The starting design is a nanobody directed at a SnoaL-like domain-containing protein from Micrococcaceae. It sits with its CDR2 and CDR3 loops against a target helix and the loop that precedes it.

Target sequence: MTAETTTAARGVDADVEAIRRLTHEYSWAVDNARLDDIVALFAEDAEWDVTAFGMEVVRGTEAIRAFYTGLIENTTHRCHLALNHRIDVDGDTAAATVYIHAFVTTGDGRRDESLGYYADSYVRTSQGWKFQRRAAYPLLPAPPAPV

Starting nanobody: EVQLLESGGGLVQAGDSLRLSCAASGRTDGISAMGWFRQAPGKEREFVAAINLIFRWKYYADSVKGRFTISRDNAKNTVYLQMNSLKPEDTAIYYCAADVGRPSVLPSRPEIYDYWGQGTQVTVSS

A model of the two together, with the target as the first chain:
């Protein structure tokens, strides 16, 4: 392995770790209702694709903030467990599949649980890696086909 | 092809309660959100409350939080607005609105709603 190849491999490993941390920071920020922190994890023109759950694609900072405001105002407790990351880095962009096990308690005390996965894309920015697109799919009994 | 009919308006005194109803008829199976707006004389129509029927999320204008409650009867395609602790500034024509298809997360914007009722008058005297 050449010195150039070793340096490139170390850069990819650092990027994989940074992206994994980004997805964990998302779960922490959502669970703890840190709205500004949630929004900051997305690129300004990012897409949060919840169409598998019947909503329009959520595009851009204002709409993403509105979505998470809705979630926070309509739940009292949240827990998002991001697991089984498959992350592929290609220069200044990356993609991942991430399993998500999520729990919420609604305002009326009902507990909801979901098992699914995220299909993510990421972009490197001057402020670090950010979500460019996140799409959520339910996973029971099998994951939906990619779009 | 969706028709919305509001009812339950009237004249009441400050501090009283009213319950508004909005019954949807016609091709209602595509309705994904329903909301309430109001318009006082000489003012722009303003958002009051909405319910997203996909996630069952409820949204309220700051001026009515804690006093008004939106709810829905799924079997009847009817949305209710329970208005408690009414004030003279709540005096307005109240309009029901419905969004068809996938709902937006910005329910306070009137332009996202495809269908509107004719309104019901609520008058709150001091």
């Amino acid at each position: 392995m050449t010195a150039e190849t070793t340096t490139a491999a170390r850069g990819v490993d650092a990027d994989v770790e940074a992206i994994r941390r980004l997805t964990h920071e998302y779960s922490w920020a959502v669970d703890n209702a840190r709205l500004d922190d949630i929004v900051a994890l997305f690129a300004e023109d990012a897409e949060w694709d919840v169409t598998a759950f019947g909503m329009e694609v959520v595009r851009g900072t204002e709409a993403i903030r509105a979505f998470y405001t809705g979630l926070i105002e309509n739940t009292t407790h949240r827990c998002h467990l991001a697991l089984n990351h498959r992350i592929d880095v290609d220069g200044d962009t990356a993609a991942a599949t991430v399993y998500i096990h999520a729990f919420v308690t609604t305002g009326d005390g009902r507990r909801d649980e979901s098992l699914g996965y995220y299909a993510d894309s990421y972009v490197r920015t001057s402020q670090g890696w950010k979500f460019q697109r996140r799409a959520a799919y339910p996973l029971l009994p099998a994951p939906p086909a990619p779009v | 092809e969706v028709q919305l009919l509001e009812s339950g308006g009237g004249l009441v005194q400050a501090g009283d309660s009213l319950r508004l109803s909005c019954a949807a008829s016609g091709r209602t199976d595509g309705i994904s959100a329903m909301g309430w707006f109001r318009q006082a004389p000489g003012k722009e129509r303003e958002f009051v409350a909405a319910i997203n029927l996909i996630f069952r999320w409820k949204y309220y204008a700051d001026s009515v939080k804690g006093r008004f409650t939106i709810s829905r009867d799924n079997a009847k395609n009817t949305v209710y607005l329970q208005m408690n602790s009414l004030k003279p500034e709540d005096t307005a024509i109240y309009y029901c609105a419905a969004d068809v298809g996938r709902p937006s997360v910005l329910p306070s914007r009137p332009e996202i709603y495809d269908y509107w009722g004719q309104g019901t008058q609520v008058t709150v005297s001091s």

Residues are numbered sequentially along each chain, without an antibody numbering scheme. Every structure here is a prediction, and every change in binding is a model's assessment of that predicted interface rather than a measurement.

In CDR2, the binder's Phe55 lies against target Phe53, Met55 and Phe67, while its Trp57 covers target Phe67, Gly70, Leu71 and Asn74. In CDR3, Arg102 stretches along the target loop and Val105 meets the helix. Binder Lys65 and Arg109 form salt bridges with target Glu73 and Glu62, respectively. Each candidate is compared with its parent, the best design so far.

What happens when the binder takes Arg102Tyr and Val105Ala together? Predicted affinity falls. Tyr102 keeps the arginine's contacts with target Thr51, Gly54, Met55 and Glu56. Ala105 still reaches target Val58 and Phe67 but loses Ala63 and Ala66, and binder Phe55 slips off target Phe67. Thinner hydrophobic packing may outweigh the contacts gained by binder Pro103 and Leu106, though neither substitution is tested alone.

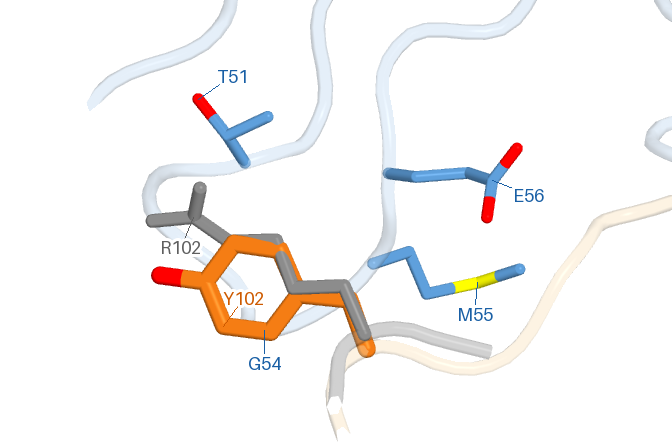
Arg102Tyr is shown with the old side chain in gray, the new one in orange, and target Thr51, Gly54, Met55 and Glu56 in blue. Here and below, any dashes link polar atoms that lie close in one sampled model; the text goes by what most predictions agree on, which may be fewer bonds.

How does a candidate with Asn52Tyr and Arg56Val fare? It ranks worse than the parent. Tyr52 rests against target Met55, which the asparagine only grazes, and Val56 removes a positive charge from beside target Arg110. Both look helpful, but binder Phe55 again loses target Phe67. One possibility is that a ring at position 52 disturbs the neighboring packing.

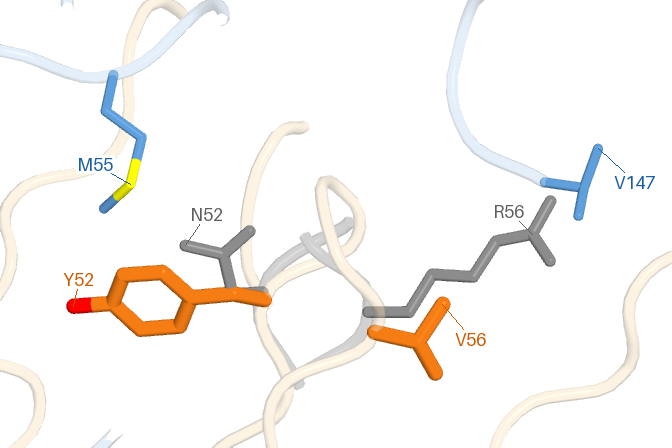
Arg56Val and Asn52Tyr appear with target Met55 and Val147.

What do Leu53Trp and Pro103Phe do to the ranking? They leave it about the same, and the parent stays. Neither leucine nor tryptophan at binder position 53 has a lasting contact with the target. Phe103 retains the proline's contact with target Met55 and adds a hydrogen bond between its backbone and that of Glu56. Binder Arg102 also gains hydrogen bonds to the target backbone, but Phe55 parts from target Phe67, so gains and losses may cancel.

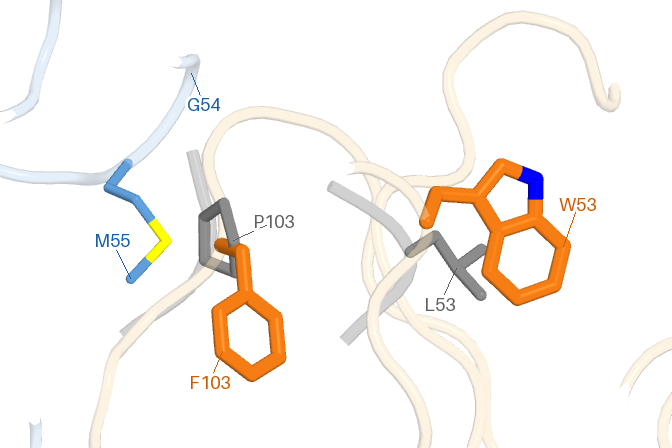
Pro103Phe and Leu53Trp are drawn with target Gly54 and Met55.

Where does the pairing of Arg56Ser and Pro103Arg land? It comes out roughly level with the parent and is not kept. Ser56 removes the like charge near target Arg110 but only brushes Asn74. Arg103 skims target Met55 and Glu56, whereas the proline sits firmly against Met55. Any relief of repulsion seems to be either small or offset.

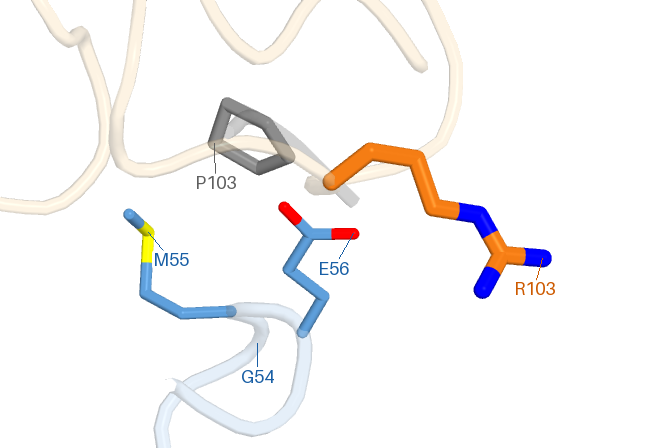
Pro103Arg is seen beside target Gly54, Met55 and Glu56.

Suppose the substitutions are Phe55Val and Arg109Gly: what follows? The candidate ranks worse. Val55 keeps target Met55 but cannot reach the rings of Phe53 and Phe67, and Gly109 gives up the salt bridge to target Glu62. The lost aromatic packing, the lost charge pair or both could be responsible.

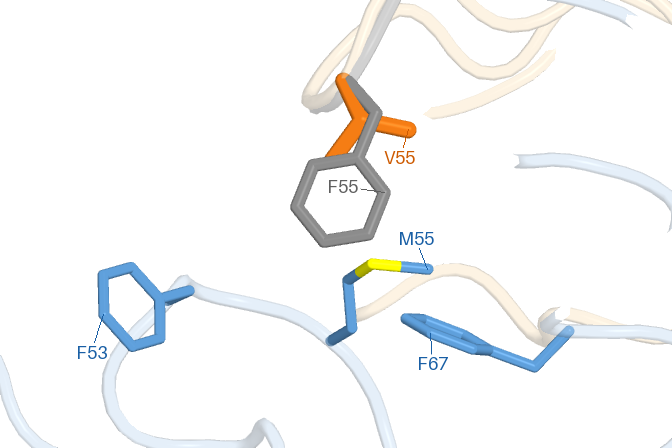
Phe55Val is shown among target Phe53, Met55 and Phe67.

What is the effect of Lys58Tyr with Leu106Tyr? Predicted affinity rises sharply, and this candidate becomes the parent. Where Leu106 meets only target Ala66, Tyr106 lies against both Ala63 and Ala66 and hydrogen-bonds to the backbone of Ala63. Small alanine side chains leave a helix surface open to a flat ring with a polar tip. Position 58 keeps its backbone hydrogen bond to target Asn74, and binder Arg56 now leans against target Arg110. The contacts suggest Tyr106 as the main contributor, but the result belongs to the pair.

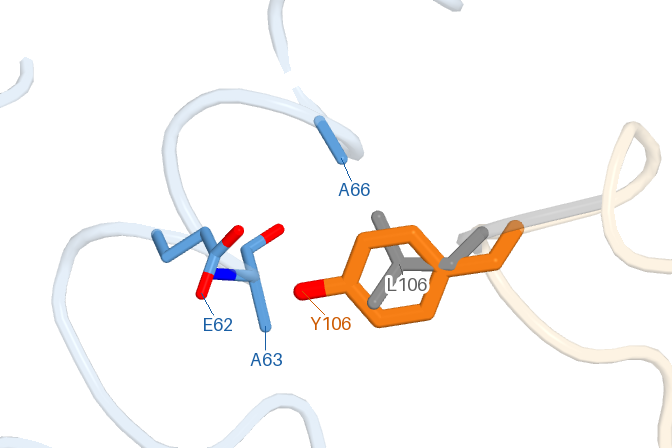
Leu106Tyr appears beside target Glu62, Ala63 and Ala66.

How does Arg102Pro alone compare with this new parent? Predicted affinity is essentially unchanged, so the parent is retained. Pro102 stays in contact with target Met55 and Glu56 while releasing Thr51 and Gly54. The arginine's reach and charge appear dispensable here, or else the rigidity of proline makes up for them.

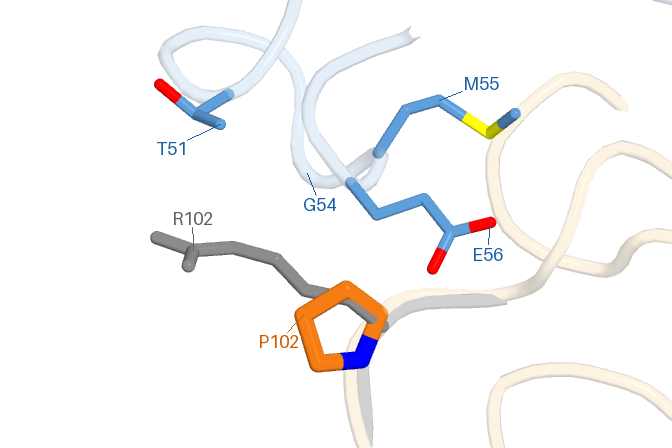
Arg102Pro is drawn with target Thr51, Gly54, Met55 and Glu56.

What comes of making Tyr58His and Tyr59Asn side by side? The design ranks worse. His58 preserves the backbone hydrogen bond to target Asn74, and position 59 merely trades a faint contact with target Gly70 for one with Glu73. These contacts do not explain the drop.

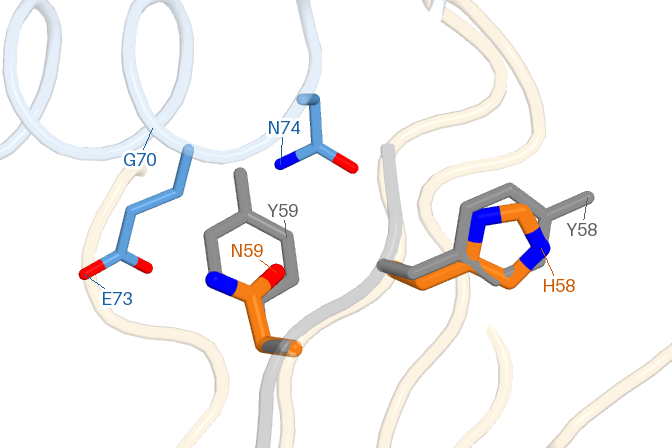
Tyr58His and Tyr59Asn are shown near target Gly70, Glu73 and Asn74.

And if Tyr58Leu is combined with Arg102Leu? Predicted affinity falls. The backbone bond from position 58 to target Asn74 survives, Leu102 loses only target Thr51, and binder Arg56 comes away from target Arg110. Since proline at 102 also sheds Thr51 at no evident cost, suspicion leans toward Leu58, although this pair cannot settle it.

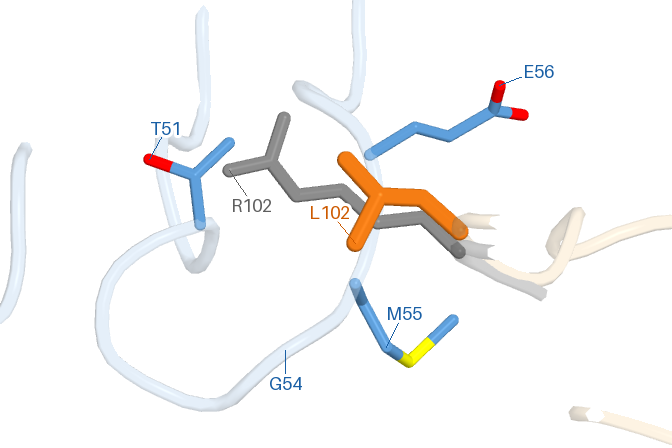
Arg102Leu is seen with target Thr51, Gly54, Met55 and Glu56.

What does the single substitution Asn52Trp bring? It ranks far worse. Trp52 presses against target Met55, which the asparagine hardly reaches, while binder Tyr59 gains contact with target Gly70 and binder Arg102 bonds to the backbone of Met55. Added contacts alone cannot account for such a loss. Both aromatic residues tried at position 52 occur in poorer candidates, which suggests that bulk strains this spot or that asparagine helps shape CDR2.

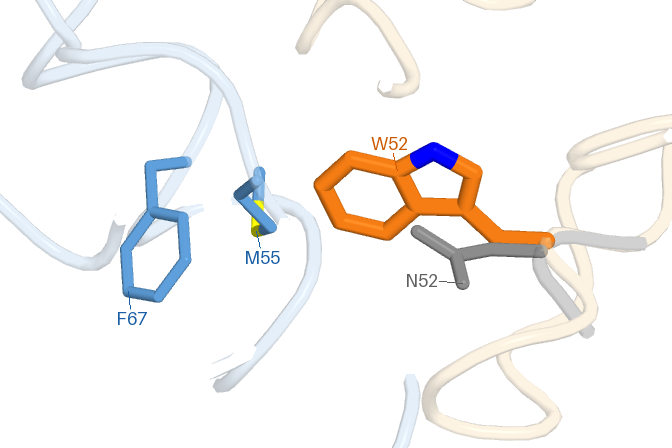
Asn52Trp appears with target Met55 and Phe67.

How does the parent respond to Phe55Val plus Tyr106Arg? Predicted affinity falls steeply. As before, Val55 loses target Phe53 and Phe67. Arg106 lacks the tyrosine's hydrogen bond and makes only glancing contact with target Glu62, Ala63 and Ala66, forming no salt bridge despite the nearby acid. Removing well-seated rings from both loops is the likely cause, with each one's share unknown.

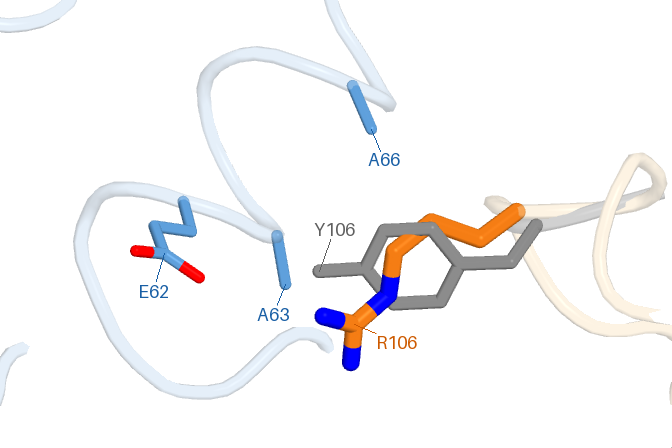
Tyr106Arg is shown beside target Glu62, Ala63 and Ala66.

Where does a candidate with Tyr58Lys and Pro103Phe rank? It is about even with the parent, which stays. Lys58 holds the same backbone bond to target Asn74. Phe103 keeps target Met55 and adds backbone-to-backbone hydrogen bonds with Gly54 and Glu56, but binder Phe55 loses target Phe67, as in the earlier Phe103 candidate. That lysine can return without a net cost fits the idea that Tyr106 drives the earlier gain, unless Phe103 is masking a loss.

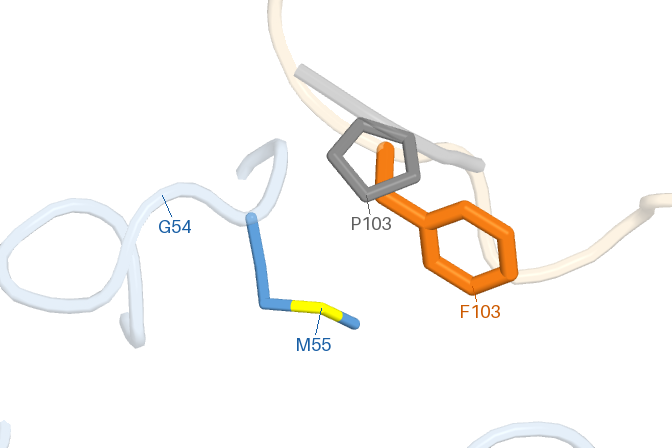
Pro103Phe is drawn next to target Gly54 and Met55.

What results when Asp99Lys accompanies Arg102Pro? The candidate ranks better and takes over as the parent. Pro102 again keeps target Met55 and Glu56 while giving up Thr51 and Gly54. Because Arg102Pro alone is neutral on the same parent, the gain points to Asp99Lys, at least alongside the proline. Neither residue at position 99 contacts the target consistently, so the reason is uncertain, but replacing a negative charge with a positive one may suit target Glu56 at a distance.

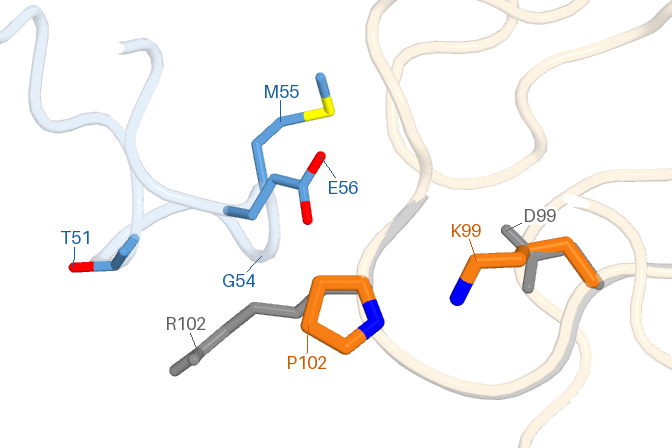
Arg102Pro and Asp99Lys appear with target Thr51, Gly54, Met55 and Glu56.

What does Pro103Ala do in this setting? Predicted affinity rises, and the substitution is carried forward. Ala103 keeps the contact with target Met55 and forms backbone-to-backbone hydrogen bonds with Gly54 and Glu56. Binder Lys99 now makes a salt bridge to target Glu56, and binder Ile54 settles against target Gly54 and Met55. Unlike proline, alanine has a backbone NH to donate. So do phenylalanine and arginine, but in the earlier paired candidates Arg103 forms no such bonds and Phe103 coincides with Phe55 losing target Phe67. A small side chain plausibly lets the backbones pair without that cost.

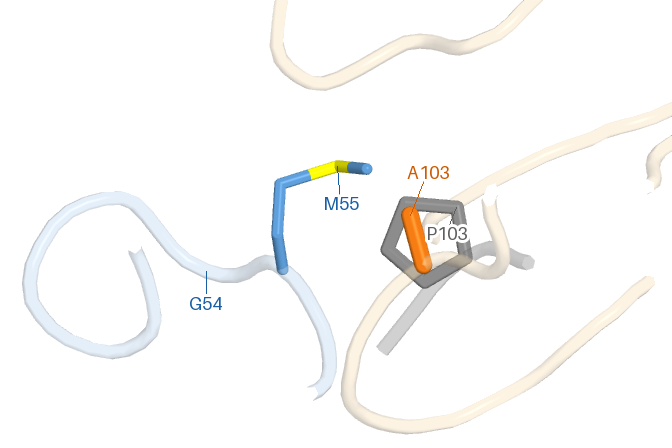
Pro103Ala is seen beside target Gly54 and Met55.

How do Pro102Ser and Ser104Val fare together? They rank worse than the parent. Ser102 keeps target Met55 and Glu56, Val104 sits more firmly against Glu56 than the serine it replaces, and binder Arg56 gains a salt bridge to target Asp108. However, binder Lys99 loses its bridge to Glu56, and Ile54 leaves target Gly54 and Met55. Losing the proline's stiffness or adding a branched side chain may shift the loop.

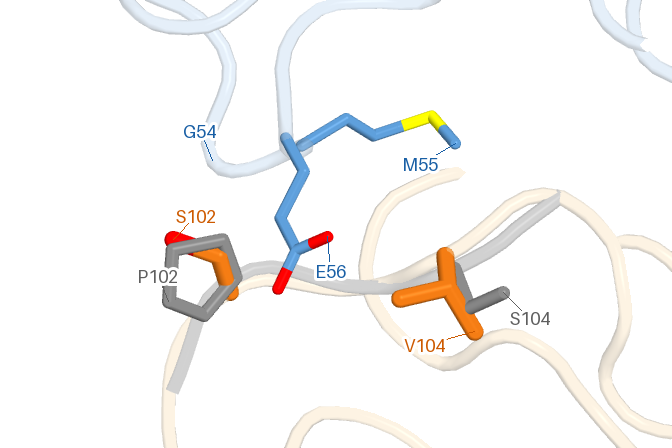
Pro102Ser and Ser104Val are shown with target Gly54, Met55 and Glu56.

The best design overall carries Lys58Tyr, Asp99Lys, Arg102Pro, Pro103Ala and Leu106Tyr. It ranks far better than the starting nanobody, and its interface is predicted with confidence.

Final nanobody: EVQLLESGGGLVQAGDSLRLSCAASGRTDGISAMGWFRQAPGKEREFVAAINLIFRWYYYADSVKGRFTISRDNAKNTVYLQMNSLKPEDTAIYYCAAKVGPASVYPSRPEIYDYWGQGTQVTVSS

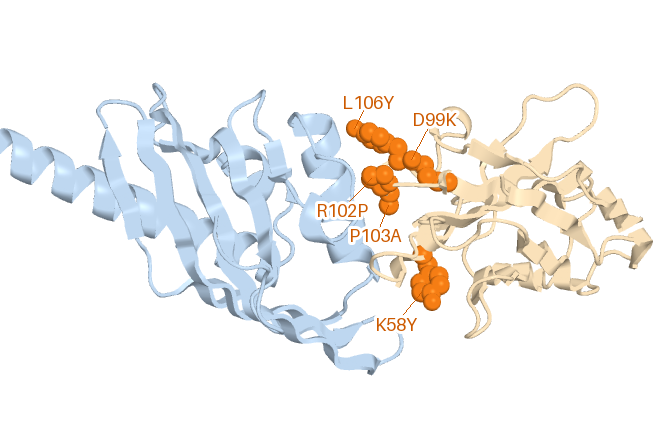
The whole final complex has the target in pale blue and the binder in pale orange, with side chains that differ from the start as orange spheres.

Against this target, the predictions favor a binder that covers the hydrophobic patch around target Met55 and Phe67, using aromatic side chains at binder positions 55 and 57 and valine at 105. They favor tyrosine at binder position 106, lying over target Ala63 and Ala66. Along the target loop from Gly54 to Glu56, the preferred arrangement is a small residue with a free backbone NH at binder position 103, supported by proline at 102 and a positive charge at 99. At the edges, binder Arg109 pairs with target Glu62, and position 58 bonds through its backbone to target Asn74, with tyrosine or lysine the best-supported choices.

The predictions argue against a bulky ring at binder position 52 and, on the evidence of paired substitutions, against shrinking Phe55 or Val105 or replacing Tyr106 with arginine. They give little reward for new contacts that come at the expense of the existing hydrophobic packing.